# Fitting a minibinder to a charged and nonpolar surface

A surface that mixes exposed nonpolar side chains with charges of both signs poses a double problem: a binder has to cover the greasy parts without stranding a charge away from water or a partner. Here that surface belonged to a tRNA-specific adenosine deaminase from Verrucomicrobiota, and the binder was a 78-residue miniprotein. Every structure and binding verdict below came from computation rather than experiment.

Target sequence: MQTTRKPAPECPFEKRFPSQLLRDDTFFMTLAYNQAIDAWRRGEVPVGAVIEREGEIVALAHNTVENSRDPTAHAELLAITQAARALGDWRLEGCTLYVTKEPCPMCSGAVLMSRLKRVCYAVRDPKMGCLGGASDLNAIPTINHHLEISAGEIMEEDCRVLLQTFFRLKR

Starting binder: QKKYTEDEINRWVLAFLSFQDFSGGSSGSSSSISESDLKSPEYKKFRAKYLKDNNKDPNIDSSIFLAVRAYKKYKAAQ

In silico complex, binder last:
């Protein structure tokens, strides 16, 4: 039996060169945006993640659900695993996660479990987001760790257009 | 699909490494990575083995980032 495979749609967006002067939120979200482009080019939902600590990049990852055949291979989870390995500690204290789309229930829980200091996400997800969108796991008063959350302040429109275009072209 | 050249991906990594170099005025040349180091046969051999051993795609920024970070550790340990 022979199947005809359609080529993945070509990504119409280009990666962006980050600032050479500062490592601010825009610097790290730009890297996450570029990770999302790598995801697209590998036939994945274009979500990218970066973990930073004290100005240093600790993790760079993107969604690999299809290529890994693993429903949990989300950018955030892969970045957390990578960061923990790099730091030699499961506790990611002092770290900030930058992610192009609001974490889902699984990843929001993983973020809380990792003891991350802060999460900065570009695009709110009103359907599945659990750090302010559909729900907010960080608002549970009885949990033993709370995140600083920055939502939609950095590269929101760029990341939104990337996601929307991907799903439009994939139909 | 567009494949990024090694040079395109390395521009990213060099920009990242340049910031690290600016922070310290470091004198430890064996622990720092320059543009010429990333073109060396030693680095390229290390990178190829690292990417193969870890099943990483060489056309992805995160793969190259991890390889460079691993190479820095390797050079620092010599």
């Amino acid at each position: 039996m022979q199947t005809t495979r359609k080529p993945a749609p070509e990504c119409p967006f280009e990666k962006r060169f980050p600032s050479q002067l500062l490592r601010d939120d825009t610097f790290f979200m730009t890297l996450a945006y570029n990770q999302a482009i790598d995801a697209w080019r590998r036939g994945e939902v274009p979500v990218g993640a970066v973990i930073e600590r004290e100005g240093e990049i600790v993790a760079l990852a993107h969604n690999t659900v299809e290529n890994s055949r693993d429903p949990t291979a989300h950018a955030e989870l892969l970045a957390i695993t990578q960061a923990a390995r790099a730091l030699g500690d499961w506790r990611l204290e002092g770290c900030t996660l930058y992610v192009t789309k609001e974490p889902c229930p699984m990843c929001s829980g993983a973020v809380l479990m990792s003891r991350l200091k802060r999460v900065c996400y570009a695009v709110r997800d009103p359907k599945m987001g659990c750090l302010g969108g559909a729900s907010d796991l960080n608002a549970i008063p009885t949990i033993n760790h709370h995140l600083e959350i920055s939502a939609g302040e950095i590269m929101e429109e760029d990341c939104r257009v990337l996601l929307q275009t991907f799903f439009r072209l994939k139909r | 699909q567009k494949k990024y050249t090694e040079d395109e991906i390395n521009r990213w990594v060099l920009a990242f490494l340049s910031f690290q170099d600016f922070s310290g005025g470091s004198s430890g040349s064996s622990s720092s990575i320059s543009e010429s180091d990333l073109k060396s046969p030693e680095y390229k051999k290390f990178r190829a083995k690292y990417l193969k051993d870890n099943n990483k795609d060489p056309n992805i920024d995160s793969s190259i980032f991890l390889a460079v970070r691993a190479y820095k550790k390797y050079k620092a340990a010599q």

At the start, the binder's N-terminal loop lay against target Glu14, Lys15 and Arg41. Its first helix covered target Phe17, Pro18 and Leu31, while its fourth helix and the preceding loop reached target Asp38, Arg42, Ile57 and Leu60. Each trial was made on the running best and compared with it.

## The first helix and the N-terminal loop

Trial 1, A15V, ranked far higher than the start and became the running best. In the first helix, Ala15 had rested on target Phe17. Valine instead met target Pro18 and Phe27 and made a backbone hydrogen bond to target Arg23. Its branched side chain probably filled this nonpolar patch better than a lone methyl group.

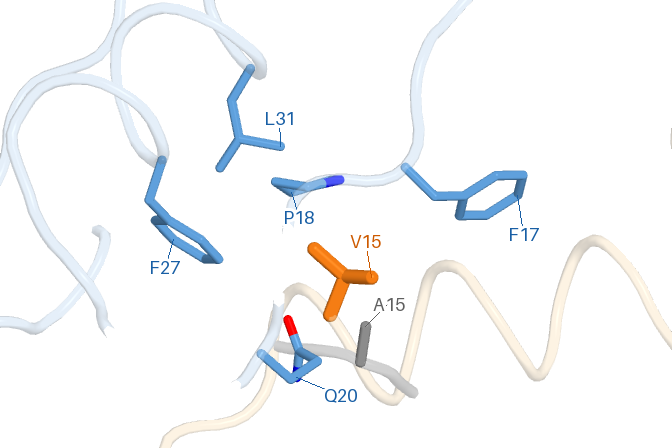
A15V near target Phe17, Pro18 and Phe27, with the old side chain gray, the new one orange and target residues blue. Only one of the repeated predictions is pictured each time, with dashes for its possible hydrogen bonds; only those that persist from model to model count as bonds in the text.

Trial 2, Y4D/W12R, was predicted to be helpful, and both swaps were kept. Binder Tyr4 had hydrogen-bonded to target Lys15, whereas Asp4 formed salt bridges with target Lys15 and Arg41. Binder Arg12 retained tryptophan's contacts with target Lys15 and Phe17 and added Pro18, though it brought a positive charge near that lysine. The salt bridges may have outweighed this repulsion, but the trial did not separate the swaps.

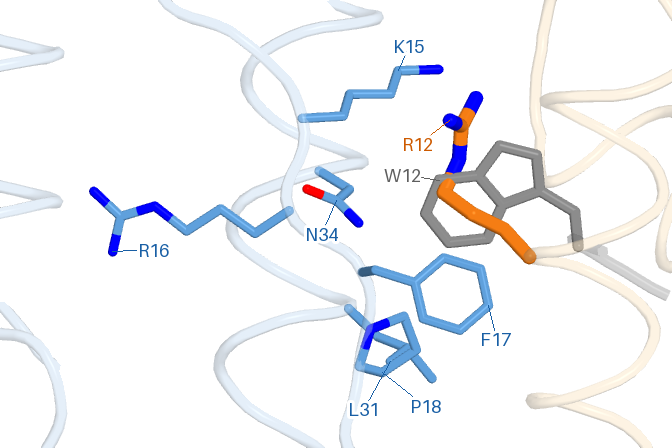
W12R beside target Lys15, Phe17 and Pro18.

In trial 3, K2P/V15K ranked far lower and was discarded. Binder Pro2 leaned on target Glu10, giving up the salt bridge that lysine had made with Glu14. Binder Lys15 touched target Phe17 but lost valine's contacts with Pro18, Phe27 and Arg23. Both a missing ion pair and a charge in a nonpolar patch could have contributed.

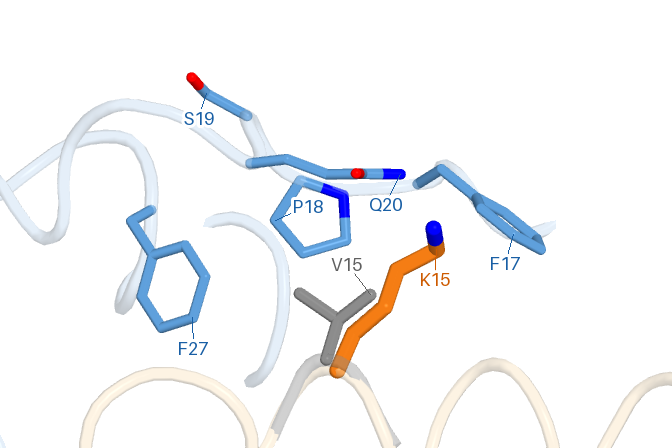
V15K among target Phe17, Pro18 and Phe27.

## Around the target's charged helix

Trial 4, L17D/D61Q, was expected to give a much weaker binder, and no reliable bound arrangement emerged. Binder Leu17 had only grazed target Arg23. Asp61, in the binder's fourth helix, had made a salt bridge to target Lys15 and a backbone hydrogen bond to Asp38, despite the like charge there. Losing that bridge was a plausible cause, although the new charge at position 17 could not be excluded.

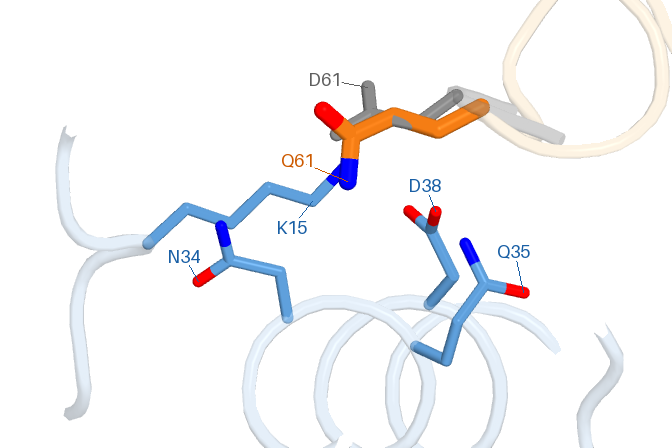
D61Q laid onto the earlier design's pose, near target Lys15 and Asp38.

F19V/Q20K/I60L ranked higher in trial 5, and all three loop swaps were carried forward. Binder Val19 brushed target Arg23 and Glu56, where phenylalanine had had no lasting contact. Position 20 had no steady partner before or after, and binder Leu60 lay against target Asp38 and Arg42 as isoleucine had. The contacts did not explain the gain.

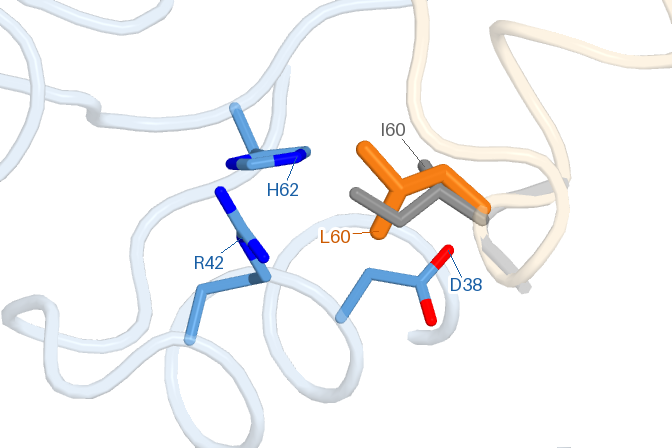
I60L beside target Asp38, Arg42 and His62.

Trial 6, D4S/L17M, was predicted to be harmful and was dropped. Short, neutral serine lost the salt bridges to target Lys15 and Arg41, and binder Gln1 let go of target Glu10 and Cys11. Binder Met17 gained a backbone hydrogen bond to target Arg23, apparently too little to offset a loosened N-terminal loop.

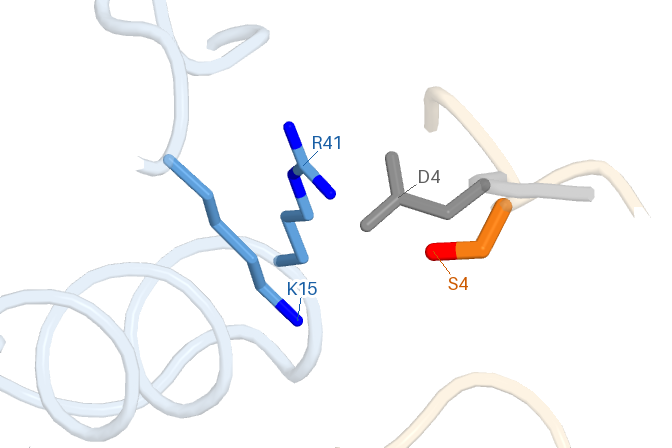
D4S facing target Lys15 and Arg41.

## The target's nonpolar strand

With L17M/F65S, trial 7 ranked far lower than the running best. Phe65, in the binder's fourth helix, had covered target Ile57 and Leu60, while serine scarcely reached the leucine. Binder Met17 found no steady partner, and Gln1 again lost target Glu10 and Cys11. Uncovering the nonpolar strand seemed the likeliest cost, though F65S was not tested alone.

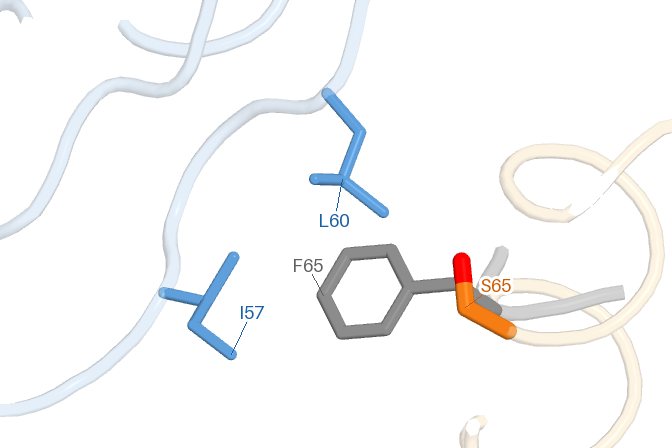
F65S over target Ile57 and Leu60.

Trial 8, F16M/I64T, was expected to yield a stronger binder and became the running best. In the first helix, Met16 kept phenylalanine's contacts with target Ile57 and Leu60, adding Leu31 and a backbone hydrogen bond to Arg23. Flexible methionine may have followed this surface better than a rigid ring. Binder position 64 had no steady target contact either way, but an indirect contribution remained possible.

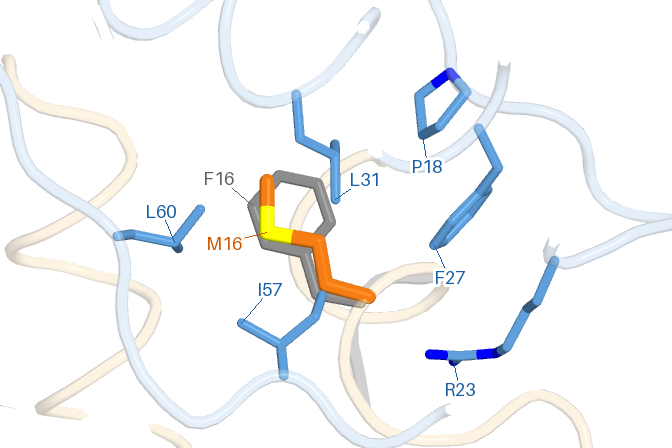
F16M among target Arg23, Leu31, Ile57 and Leu60.

R11K/R69W, in trial 9, was predicted to be very harmful and left the binder without a dependable placement. Binder Arg11 had lain against target Phe17, and binder Arg69 had lightly touched target Ile57, Val58 and Ala86. Lysine lacks arginine's flat guanidinium group and tryptophan adds rigid bulk, but these modest contacts did not reveal which change mattered.

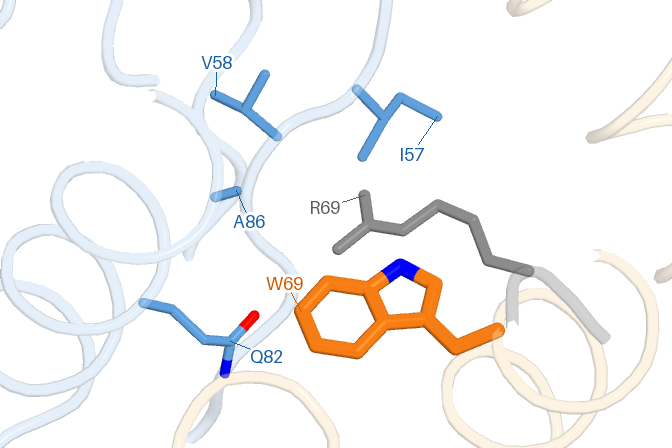
R69W laid onto the earlier design's pose, near target Ile57, Val58 and Ala86.

## Along the target's N-terminal loop

On its own, R12I ranked lower in trial 10, so arginine stayed. Isoleucine still touched target Phe17 and Pro18 but no longer reached Lys15, and binder Lys2 stopped packing against target Glu14. Removing a repulsion between like charges was therefore not enough. Arginine's long side chain may have supplied packing worth more than its electrostatic cost.

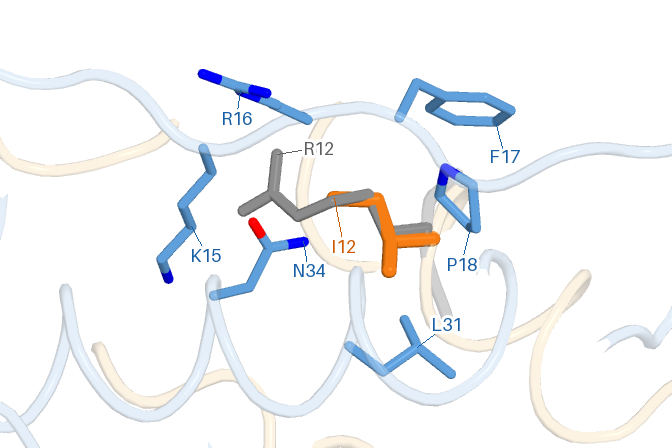
R12I beside target Lys15, Phe17 and Pro18.

Trial 11, D4N/R12S, was expected to produce a far weaker binder. Asparagine resembles aspartate without the charge, and it lost the bridges to target Lys15 and Arg41. Binder Ser12 kept only a glancing contact with target Phe17. The binder shifted and its Gln1 left target Ala8, Pro9 and Glu10. A new salt bridge from binder Glu8 to target Arg41 did not rescue the design.

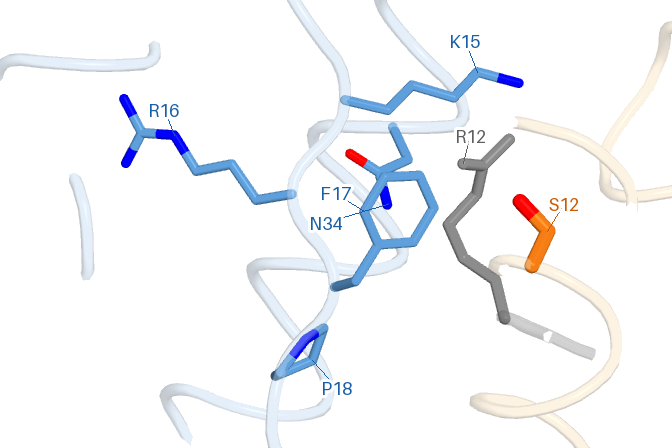
R12S near target Lys15, Phe17 and Pro18.

S18N was predicted to be harmless in trial 12, but it ranked about level with the running best and was not adopted. Serine and asparagine both merely skimmed target Arg23 from this binder loop, consistent with a peripheral position where either small polar side chain would serve.

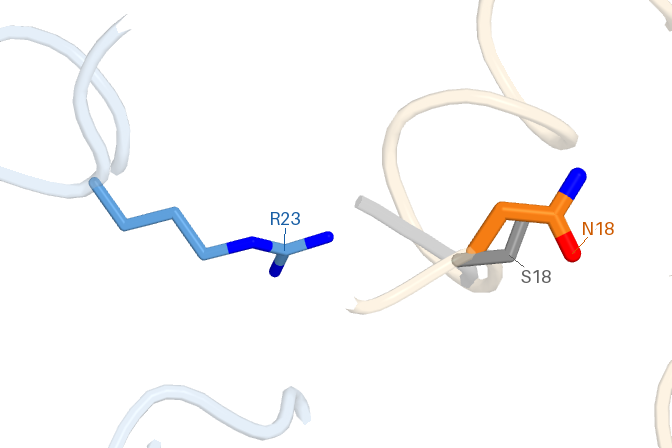
S18N next to target Arg23.

Trial 13 combined Q1K/V15I/F65E and ranked lower. Binder Lys1 lost glutamine's hydrogen bonds to the backbone of target Ala8, Pro9 and Cys11, and binder Asp4 lost its bridge to target Lys15. Binder Ile15 kept target Pro18, Gln20 and Arg23 but not Phe17, which valine by then touched. Binder Glu65 put a charge against target Leu60 and gave up Ile57. With losses at every site, no one swap could be blamed.

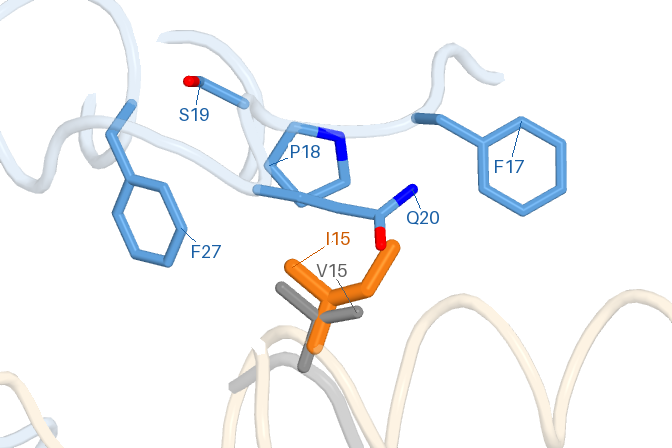
V15I among target Phe17, Pro18 and Gln20.

## The fourth helix and its preceding loop

In trial 14, V15N/S62L was predicted to be strongly harmful, with no trustworthy complex to inspect. Binder Val15 had sat against target Phe17, Pro18 and Gln20, and binder Ser62 against target Leu60. A polar amide may have suited the first site poorly, and leucine may have crowded the second.

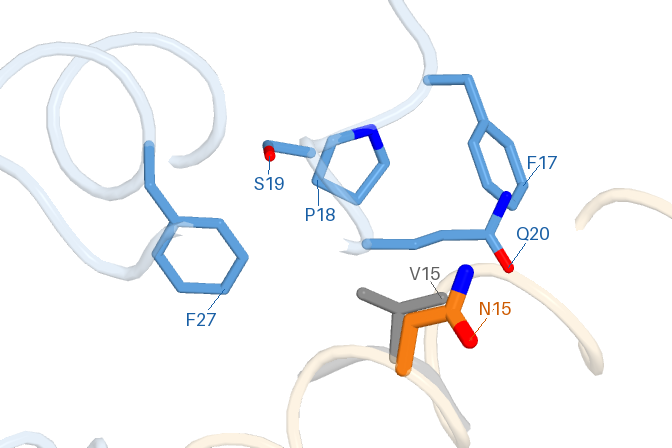
V15N laid onto the earlier design's pose, near target Phe17, Pro18 and Gln20.

Trial 15, D4Q/S62N, ranked far lower. Binder Gln4 lost the salt bridges to target Lys15 and Arg41, and binder Asn62 lost serine's contact with target Leu60. The binder moved, and its Gln1 came away from target Ala8, Pro9 and Glu10. Like serine and asparagine, glutamine found no steady partner at position 4, suggesting that aspartate's hold depended on its charge.

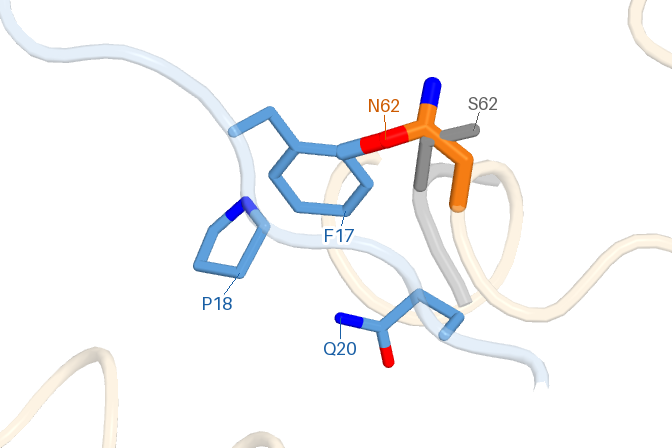
S62N with the old binder laid onto the new pose, showing target Phe17, Pro18 and Gln20.

A much weaker binder was expected from D57T/S62N in trial 16, and its placement was uncertain. Asp57, in the binder's loop, had formed a salt bridge with target Arg42 that neutral threonine could not reproduce. Asparagine also added bulk where serine had met target Leu60. Either change could have unsettled the interface.

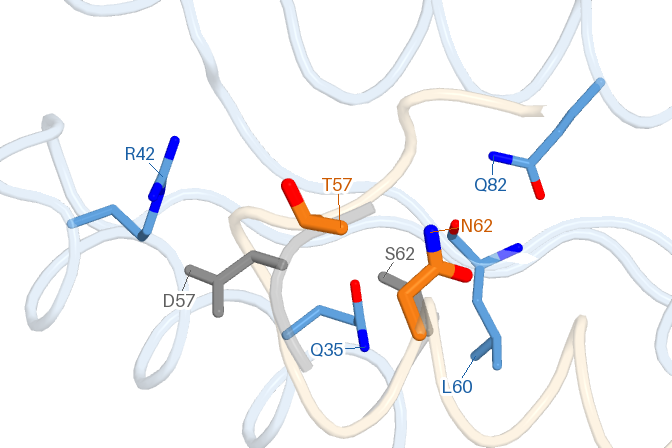
D57T/S62N laid onto the earlier design's pose, near target Arg42 and Leu60.

Trial 17 tested S62H alone, which ranked far lower and gave no convincing bound pose. This isolated position 62, where serine had rested against target Leu60. Leucine, asparagine and histidine are all larger than serine, so a lack of room fitted every variant tried there, although no clash was directly shown.

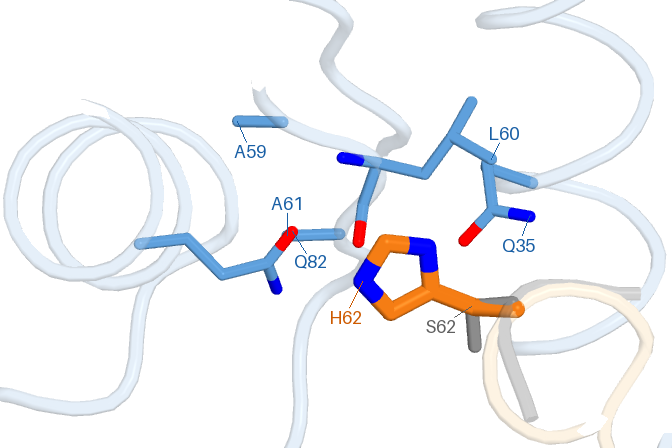
S62H laid onto the earlier design's pose, near target Gln35, Leu60 and Gln82.

Trial 18, R12T/D57E/L60Q, was predicted to be very harmful, and the binder could not be placed with confidence. Binder Arg12 had spanned target Lys15, Phe17 and Pro18, binder Asp57 had paired with target Arg42, and binder Leu60 had covered target Asp38 and Arg42. The swaps shortened the first, lengthened the second and made the third polar, and their effects could not be separated.

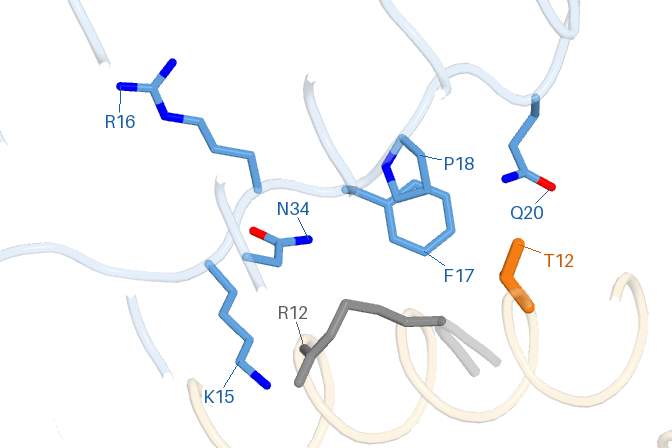
R12T near target Lys15, Phe17 and Pro18.

## The whole interface

The best design overall came from trial 8 and carried Y4D/W12R/A15V/F16M/F19V/Q20K/I60L/I64T. It ranked far higher than the start, and its interface was predicted with confidence.

Final binder: QKKDTEDEINRRVLVMLSVKDFSGGSSGSSSSISESDLKSPEYKKFRAKYLKDNNKDPNLDSSTFLAVRAYKKYKAAQ

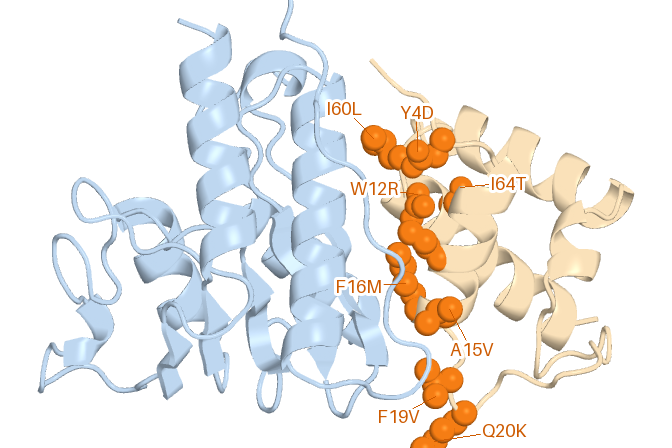
The final complex, with the target pale blue, the binder pale orange and side chains that differ from the start as orange spheres.

On the target's nonpolar surfaces, the predictions favored a compact, branched valine at binder position 15, against target Phe17 and Pro18. This was the only gain traced to a single swap. They also favored designs with binder Met16 and Phe65 over target Ile57 and Leu60, and binder Leu60 against target Asp38 and Arg42, although that evidence came from combined swaps.

Around these patches, the favored designs met the target's positive charges with acids: binder Asp4 with target Lys15 and Arg41, binder Asp61 with target Lys15, and binder Asp57 with target Arg42. They also kept binder Gln1 hydrogen-bonded to the target's backbone. These preferences likewise rested on combined swaps, whereas single swaps supported long arginine over isoleucine at binder position 12 and small serine over histidine at 62.

The changes to avoid, as far as the predictions went, were neutralizing those acids, placing polar or charged side chains at binder positions 15 and 65, shortening the side chain at 12 and adding bulk at 62.